Student: The target is a molybdenum cofactor guanylyltransferase from Oceanospirillaceae: MKLDALILAGGEGRRMGGSDKGLLSLAGRPMIDHLGTRLRDCTEHVWISCREDQAADYTAVADGLLLDEGDSLGPLSGISRALQELSCSHLLITPCDTPLVSLASFRQMIAHSQAAPDQIVVVHDGDYLQTLHLIVPVAKAASLNLFRTTGRRAVRGWLEQEGYVECRCDDPVEFMNINTLDALAAAQALLEGADS

Our starting nanobody is: QVQLVESGGGLVQAGGSLRLSCAASGIRSGLLVAAWYRQDPGKQRALVARISFDGDTDYDDSVKGRFTISRDNAKNTVHLQMNSLKPEDTAVYYCNAEVFTGGRNYWGQGTQVTVSS

Folding the sequences together gives this model.
Amino acid sequence: MKLDALILAGGEGRRMGGSDKGLLSLAGRPMIDHLGTRLRDCTEHVWISCREDQAADYTAVADGLLLDEGDSLGPLSGISRALQELSCSHLLITPCDTPLVSLASFRQMIAHSQAAPDQIVVVHDGDYLQTLHLIVPVAKAASLNLFRTTGRRAVRGWLEQEGYVECRCDDPVEFMNINTLDALAAAQALLEGADS
Amino acid sequence: QVQLVESGGGLVQAGGSLRLSCAASGIRSGLLVAAWYRQDPGKQRALVARISFDGDTDYDDSVKGRFTISRDNAKNTVHLQMNSLKPEDTAVYYCNAEVFTGGRNYWGQGTQVTVSS
Repeated sequence: MKLDALILAGGEGRRMGGSDKGLLSLAGRPMIDHLGTRLRDCTEHVWISCREDQAADYTAVADGLLLDEGDSLGPLSGISRALQELSCSHLLITPCDTPLVSLASFRQMIAHSQAAPDQIVVVHDGDYLQTLHLIVPVAKAASLNLFRTTGRRAVRGWLEQEGYVECRCDDPVEFMNINTLDALAAAQALLEGADS
Repeated sequence: QVQLVESGGGLVQAGGSLRLSCAASGIRSGLLVAAWYRQDPGKQRALVARISFDGDTDYDDSVKGRFTISRDNAKNTVHLQMNSLKPEDTAVYYCNAEVFTGGRNYWGQGTQVTVSS
């Protein structure tokens, strides 16, 4: 299994207070850098899907960028491009706004994918199914392309069509999206409490 | 399923006190933000007080110094201590909470607070 990572950083849902979420400081480093560091420990290459106007900011975190072409097309557009363009067998996908996902959780996802290499792996965090935390076999590229031709853009709709294996990562706080200043402050407090 | 259950409402004379409680169940991650809202007849719910996971608080100006919001993260409970109550504090009070994952907000069913002059 040759595994690459894709961090989803583009689109309007990736902003908070007029700023890119991936660039917000958490414990003295950009949020996306926390993910990039962990993903380098368990994947071969780390890619970021982002808009062209973000490229200069993300170049240092990733091995490569996949640039959006114009308007936001949702997360399936970036995933589809990565599955078509990258020379991996499997793609680990995570959004940029979940900086607390642990290396142990990524390794759990990888173990599930290794046990069922032809199936999509999706995280269940103990509370919710995390439809943007996946490992996708590159062989699913044709299925995703066909799904998108119907105009559908919801990742959950494609997952329901294709089937998947659940990876139970039984620490839902790790999968907190940083959508507000309250969430950012909570993430900071959790990191300081764990380390201090 | 996530449920918020309020308690502690009732009838009290002006100048008195009440303590509202809100218990959250059906979630493992706990509460990111908890708040108390009030609703007057024919109006939208209005924020009374909020408290973040790390303990930061925010209050409507009309209740500052009289009301205190607090939370117990281990029990997933939120409280509103209401002191020096006035007749204009009469309303239905709602617990609201945002959970850590999913970005979802939940509401309780409300509890009536009535302050007689």

How does it sit?

Tutor: All the complexes here are models, so every binding outcome is a prediction. Numbering is sequential along each chain, not an antibody scheme. In CDR1, Arg28 and Ser29 hydrogen-bond to target Asp127 and touch Pro172, while Leu32 and Val33 rest on target Ala183 and Asp182. In CDR2, Arg50 forms a salt bridge with that Asp182, and Phe53 covers target Ala186 and Leu190. In CDR3, Phe100 meets target Val173 and Met176, while Thr101, Arg104 and Tyr106 gather around target Tyr128.

Student: What does changing the nanobody by S52L+Y106T do?

Tutor: Computed binding goes down. Leu52 only grazes target Asp182, as serine does, and Thr106 loses tyrosine's hydrogen bond to target Tyr128, probably for lack of reach. Binder Leu32 gains contact with target Met176, but binder Phe53 leaves Leu190. The start remains the baseline.

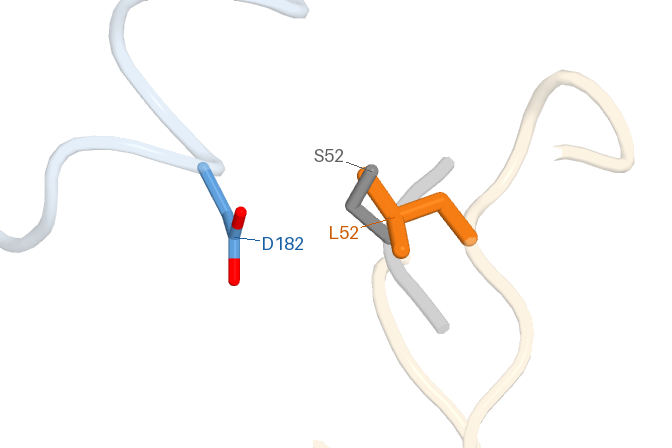
S52L beside target Asp182, with the old side chain gray, the new one orange and target residues blue. Dashes in these pictures mark polar contacts in a single prediction; some don't hold up in repeat predictions, and the text doesn't count them.

Student: And R28K+F53Y+D54M+G102S?

Tutor: That is expected to reduce affinity, and the model finds no reliable pose. Binder Arg28 and Phe53 both make baseline contacts, whereas Asp54 and Gly102 just skim the target. Tyrosine's hydroxyl may suit the nonpolar target Ala186 and Leu190 poorly, but the changes cannot be separated.

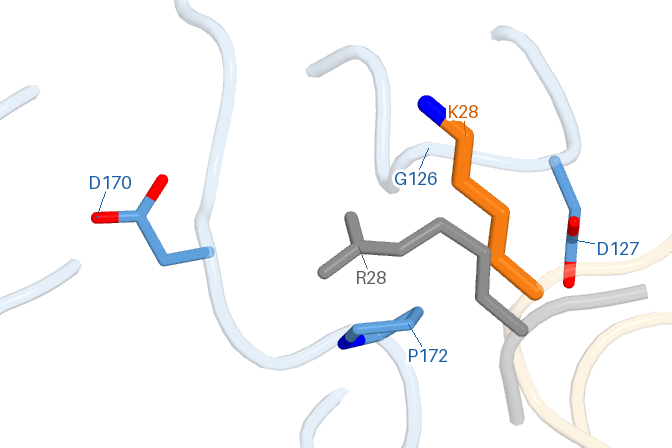
R28K with target Gly126, Asp127, Asp170 and Pro172.

Student: How about I27F+F100M?

Tutor: Computed binding goes up, making this the baseline. Phe27, like isoleucine, hardly meets the target. Met100 keeps phenylalanine's contacts with target Val173 and Met176, and its flexible chain may fit there more comfortably. The contacts don't explain the gain, though: binder Ser29 loses a hydrogen bond to target Asp127, and binder Arg104 leaves Tyr128.

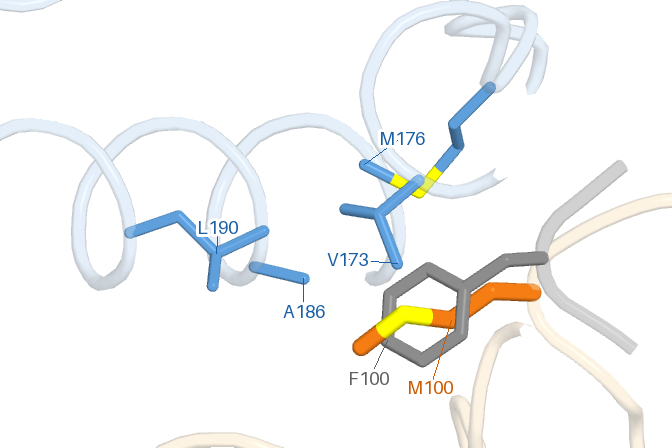
F100M among target Val173, Met176, Ala186 and Leu190.

Student: What happens with S29K+R50G?

Tutor: Computed binding drops sharply, with no dependable pose. Glycine cannot replace Arg50's salt bridge to target Asp182, and lysine puts a long, charged chain where Ser29 sits against target Pro172. Either could be responsible.

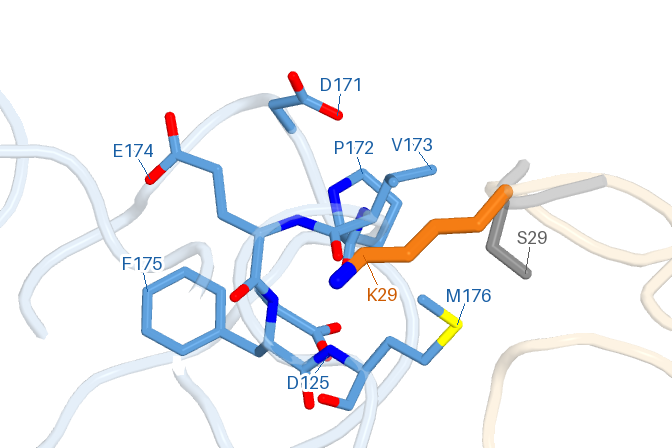
S29K laid onto the earlier design's pose, near target Pro172, Val173 and Glu174.

Student: And D54P+V99P+T101L+G102H?

Tutor: This step is expected to enhance affinity, and all four changes carry forward. Pro54 settles on target Ala185 and Ala189, which aspartate only brushes. Leu101 trades threonine's contact with target Tyr128 for Pro172 and Phe175, keeping Met176. His102 now lies against Tyr128, which glycine scarcely reaches, and hydrogen-bonds to target Asp125. Position 99 has no lasting contact either way. The added nonpolar packing and new bond plausibly outweigh losses in CDR1, including Arg28's backbone bond to target Asp127, though no single change can take the credit.

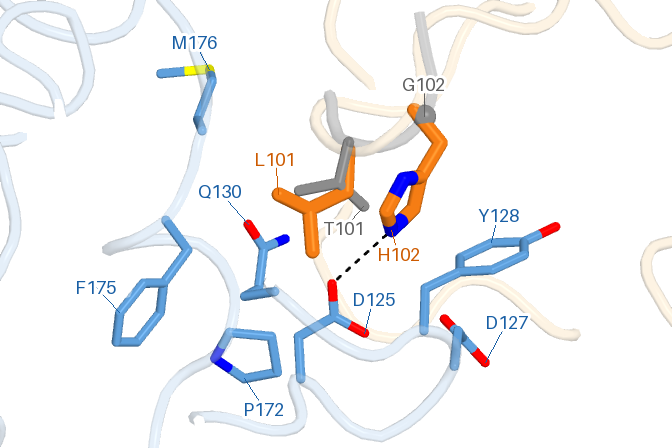
T101L and G102H with target Asp125, Tyr128, Pro172, Phe175 and Met176.

Student: What about L32I+L101P?

Tutor: Computed binding goes far down, and the placement becomes uncertain. In the baseline, Leu32 rests on target Asp182 and Ala183, and Leu101 on target Pro172, Phe175 and Met176. Isoleucine branches closer to the backbone, while proline shortens the side chain and constrains the loop, so either may spoil the fit.

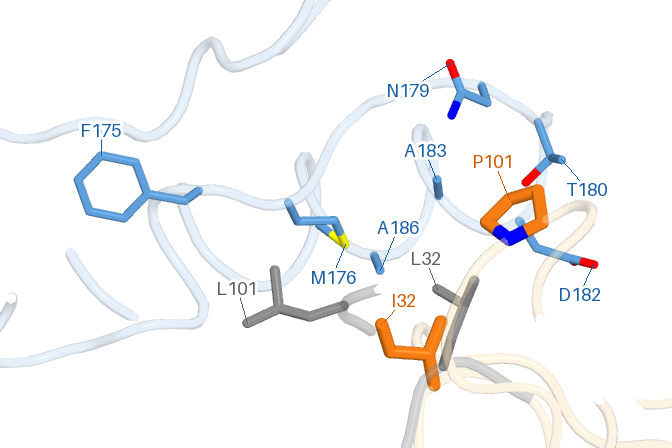
L101P and L32I laid onto the earlier design's pose, with target Phe175, Met176, Asp182 and Ala183.

Student: And F53L+M100L?

Tutor: Expect a large reduction in affinity. Leu53 keeps target Ala186 but loses phenylalanine's contacts with Ala189 and Leu190. Leu100 keeps target Val173 and Met176 but misses Leu190, which methionine reaches in the baseline. Binder His102 also loses its bond to target Asp125. Being hydrophobic seems insufficient here without the reach to cover the helix.

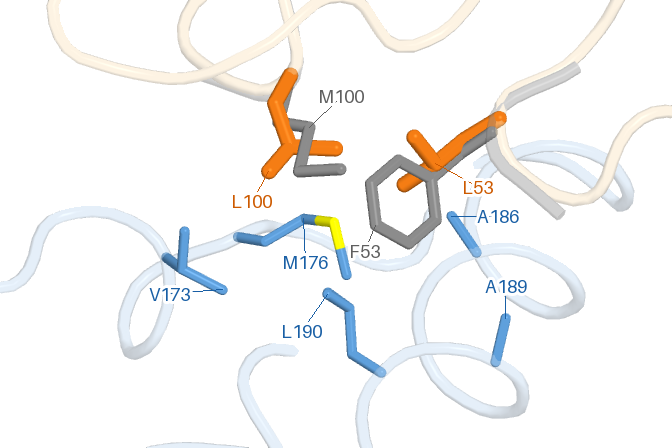
M100L and F53L with target Val173, Met176, Ala186, Ala189 and Leu190.

Student: How does M100E+L101M fare?

Tutor: Computed binding falls steeply, and no pose is convincing. Glutamate would bring a charge against target Val173, Met176 and Leu190, a likely penalty on such a greasy surface. Methionine at binder position 101 stays nonpolar, but its own effect is unresolved.

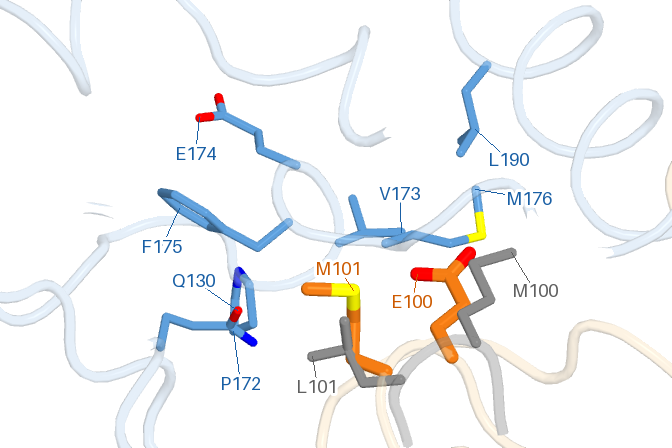
L101M and M100E laid onto the earlier design's pose, with target Pro172, Val173, Phe175, Met176 and Leu190.

Student: What of H102D+R104N?

Tutor: It is expected to reduce affinity greatly, and the model cannot place the nanobody reliably. Binder Arg104 has no lasting contact to lose, so suspicion falls on position 102. Aspartate there gives up the ring lying on target Tyr128 and may repel target Asp125, histidine's hydrogen-bond partner.

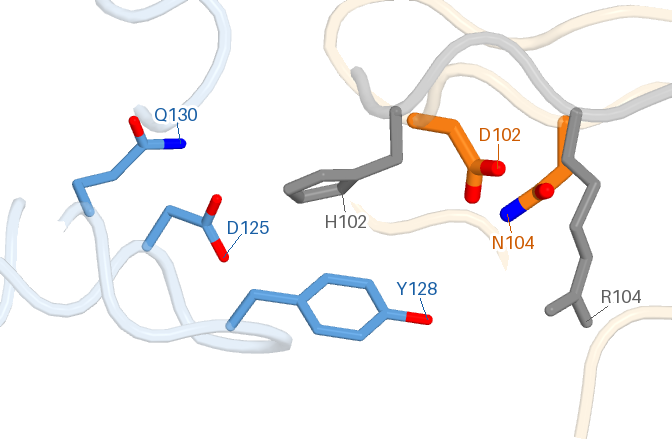
H102D and R104N laid onto the earlier design's pose, with target Asp125, Tyr128 and Gln130.

Student: And L32F+L101Y?

Tutor: Computed binding goes down a long way, without a trustworthy pose. Both binder leucines already fit against the target, one at Asp182 and Ala183, the other at Pro172, Phe175 and Met176. Rigid aromatic rings may have the wrong shape for one or both sites.

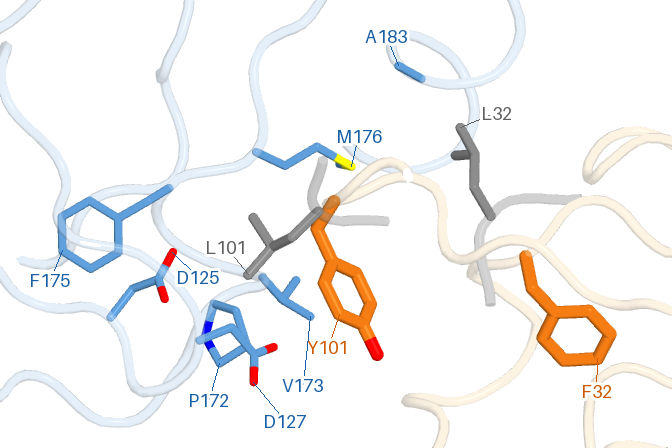
L101Y and L32F with target Pro172, Phe175, Met176 and Ala183.

Student: What follows from F53Y+P54D+M100L+H102S?

Tutor: A large drop in computed binding, with the pose unresolved. The changes add a hydroxyl and a charge near target Ala185, Ala186 and Ala189, shorten the reach toward target Leu190, and remove the histidine serving target Asp125 and Tyr128. Any of these could contribute.

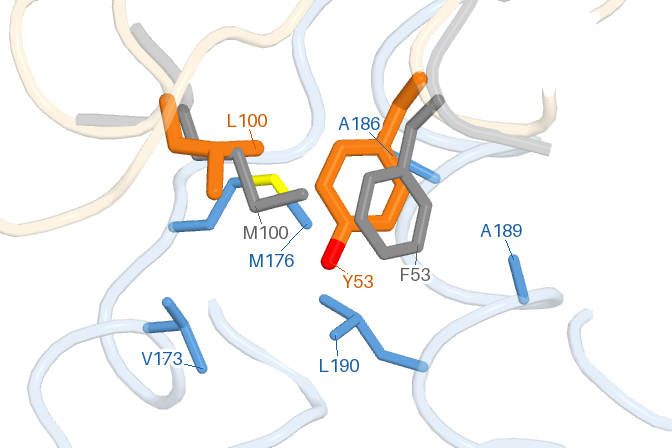
F53Y and M100L with target Val173, Met176, Ala186, Ala189 and Leu190.

Student: How about L32V+V33P?

Tutor: This should reduce predicted affinity severely, and no clear pose emerges. Binder Leu32 and Val33 both lean on target Asp182. Valine at 32 may fall short, while proline at 33 removes a backbone NH and could distort the end of CDR1.

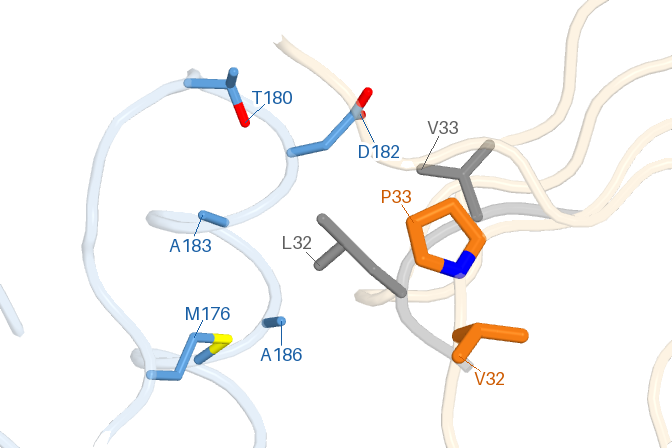
L32V and V33P laid onto the earlier design's pose, with target Met176, Asp182 and Ala183.

Student: And P54F+M100I?

Tutor: Computed binding is much lower, and the pose is in doubt. Phenylalanine may be awkward where compact Pro54 meets target Ala185 and Ala189. Isoleucine, shorter than methionine and branched, may fail to span target Val173, Met176 and Leu190.

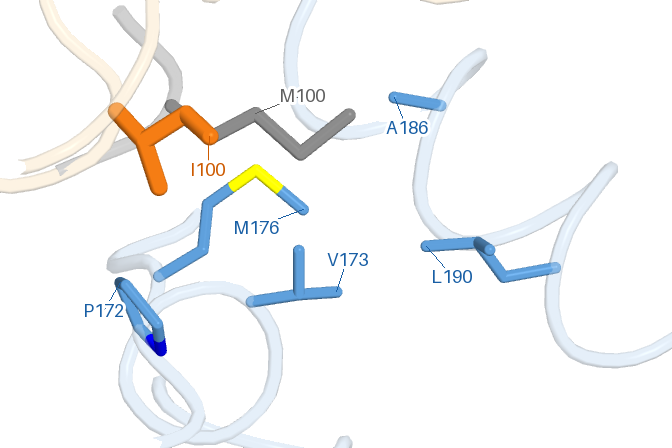
M100I with target Pro172, Val173, Met176, Ala186 and Leu190.

Student: What does S29T+R104E do?

Tutor: Computed binding goes up, and both changes join the baseline. Serine only brushes target Val173, whereas Thr29 nestles against both Pro172 and Val173, plausibly through its extra methyl group. Glu104 just grazes target Tyr128, where arginine has no lasting contact. Binder Arg28 also gains a hydrogen bond to the backbone of target Gly126. Which change matters more is unknown.

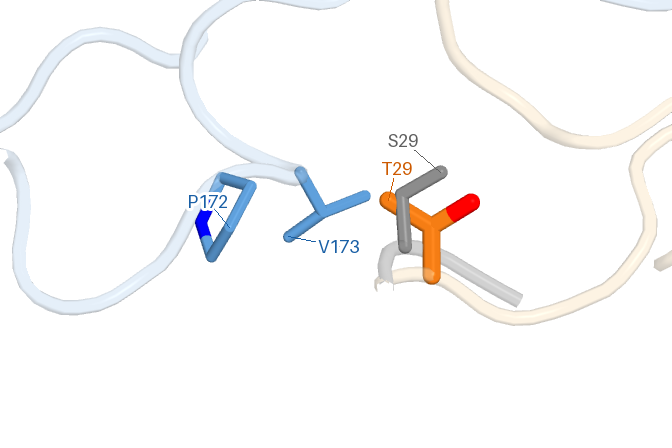
S29T against target Pro172 and Val173.

Student: And R28Q+T29I?

Tutor: That is expected to reduce affinity substantially, with no credible pose. Neutral glutamine cannot keep Arg28's salt bridge to target Asp127 and may lose the bond to Gly126. Isoleucine lacks Thr29's hydroxyl and could crowd target Pro172 and Val173.

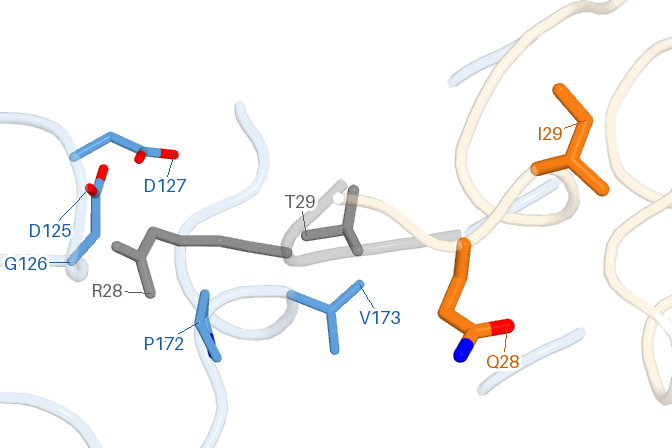
R28Q and T29I laid onto the earlier design's pose, with target Gly126, Asp127, Pro172 and Val173.

Student: Which design comes out best overall?

Tutor: The one carrying I27F+S29T+D54P+V99P+F100M+T101L+G102H+R104E. Its computed binding is far above the start's, and its interface is modeled with confidence.

Its sequence is: QVQLVESGGGLVQAGGSLRLSCAASGFRTGLLVAAWYRQDPGKQRALVARISFPGDTDYDDSVKGRFTISRDNAKNTVHLQMNSLKPEDTAVYYCNAEPMLHGENYWGQGTQVTVSS

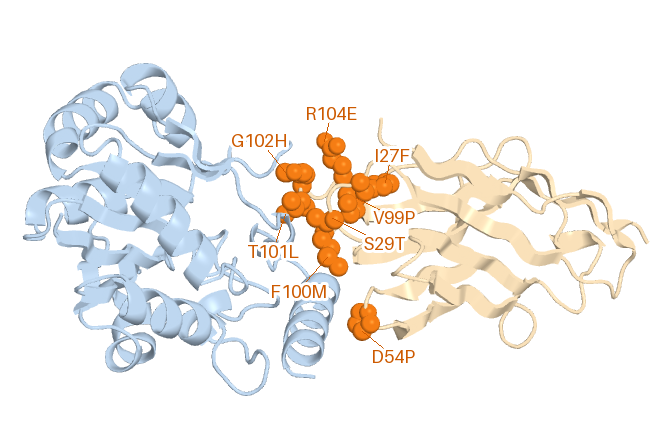
The whole final complex, with the target pale blue, the binder pale orange and side chains that differ from the start as orange spheres.

Student: So what does this target want from a binder?

Tutor: The predictions favor well-fitted nonpolar side chains over the target's helical surface. On the binder, that means flexible Met100 for target Val173, Met176 and Leu190, and Leu101 for target Pro172, Phe175 and Met176. Binder Phe53's ring and compact Pro54 cover the helix from target Ala185 to Leu190. Small Thr29 suits target Pro172 and Val173, while binder Leu32 and Val33 rest around target Asp182.

They also favor partners for the target's aspartates: Arg28 for Asp127, Arg50 for Asp182, and His102 for Asp125, with its ring on target Tyr128.

Because changes come in groups, the cautions are inferences. Avoid removing those arginines, placing acids at binder positions 100 or 102, or putting long side chains at 29. Be wary of reshaping binder positions 32, 53, 100 and 101, where even swaps between similar hydrophobic residues accompany large losses in predicted affinity.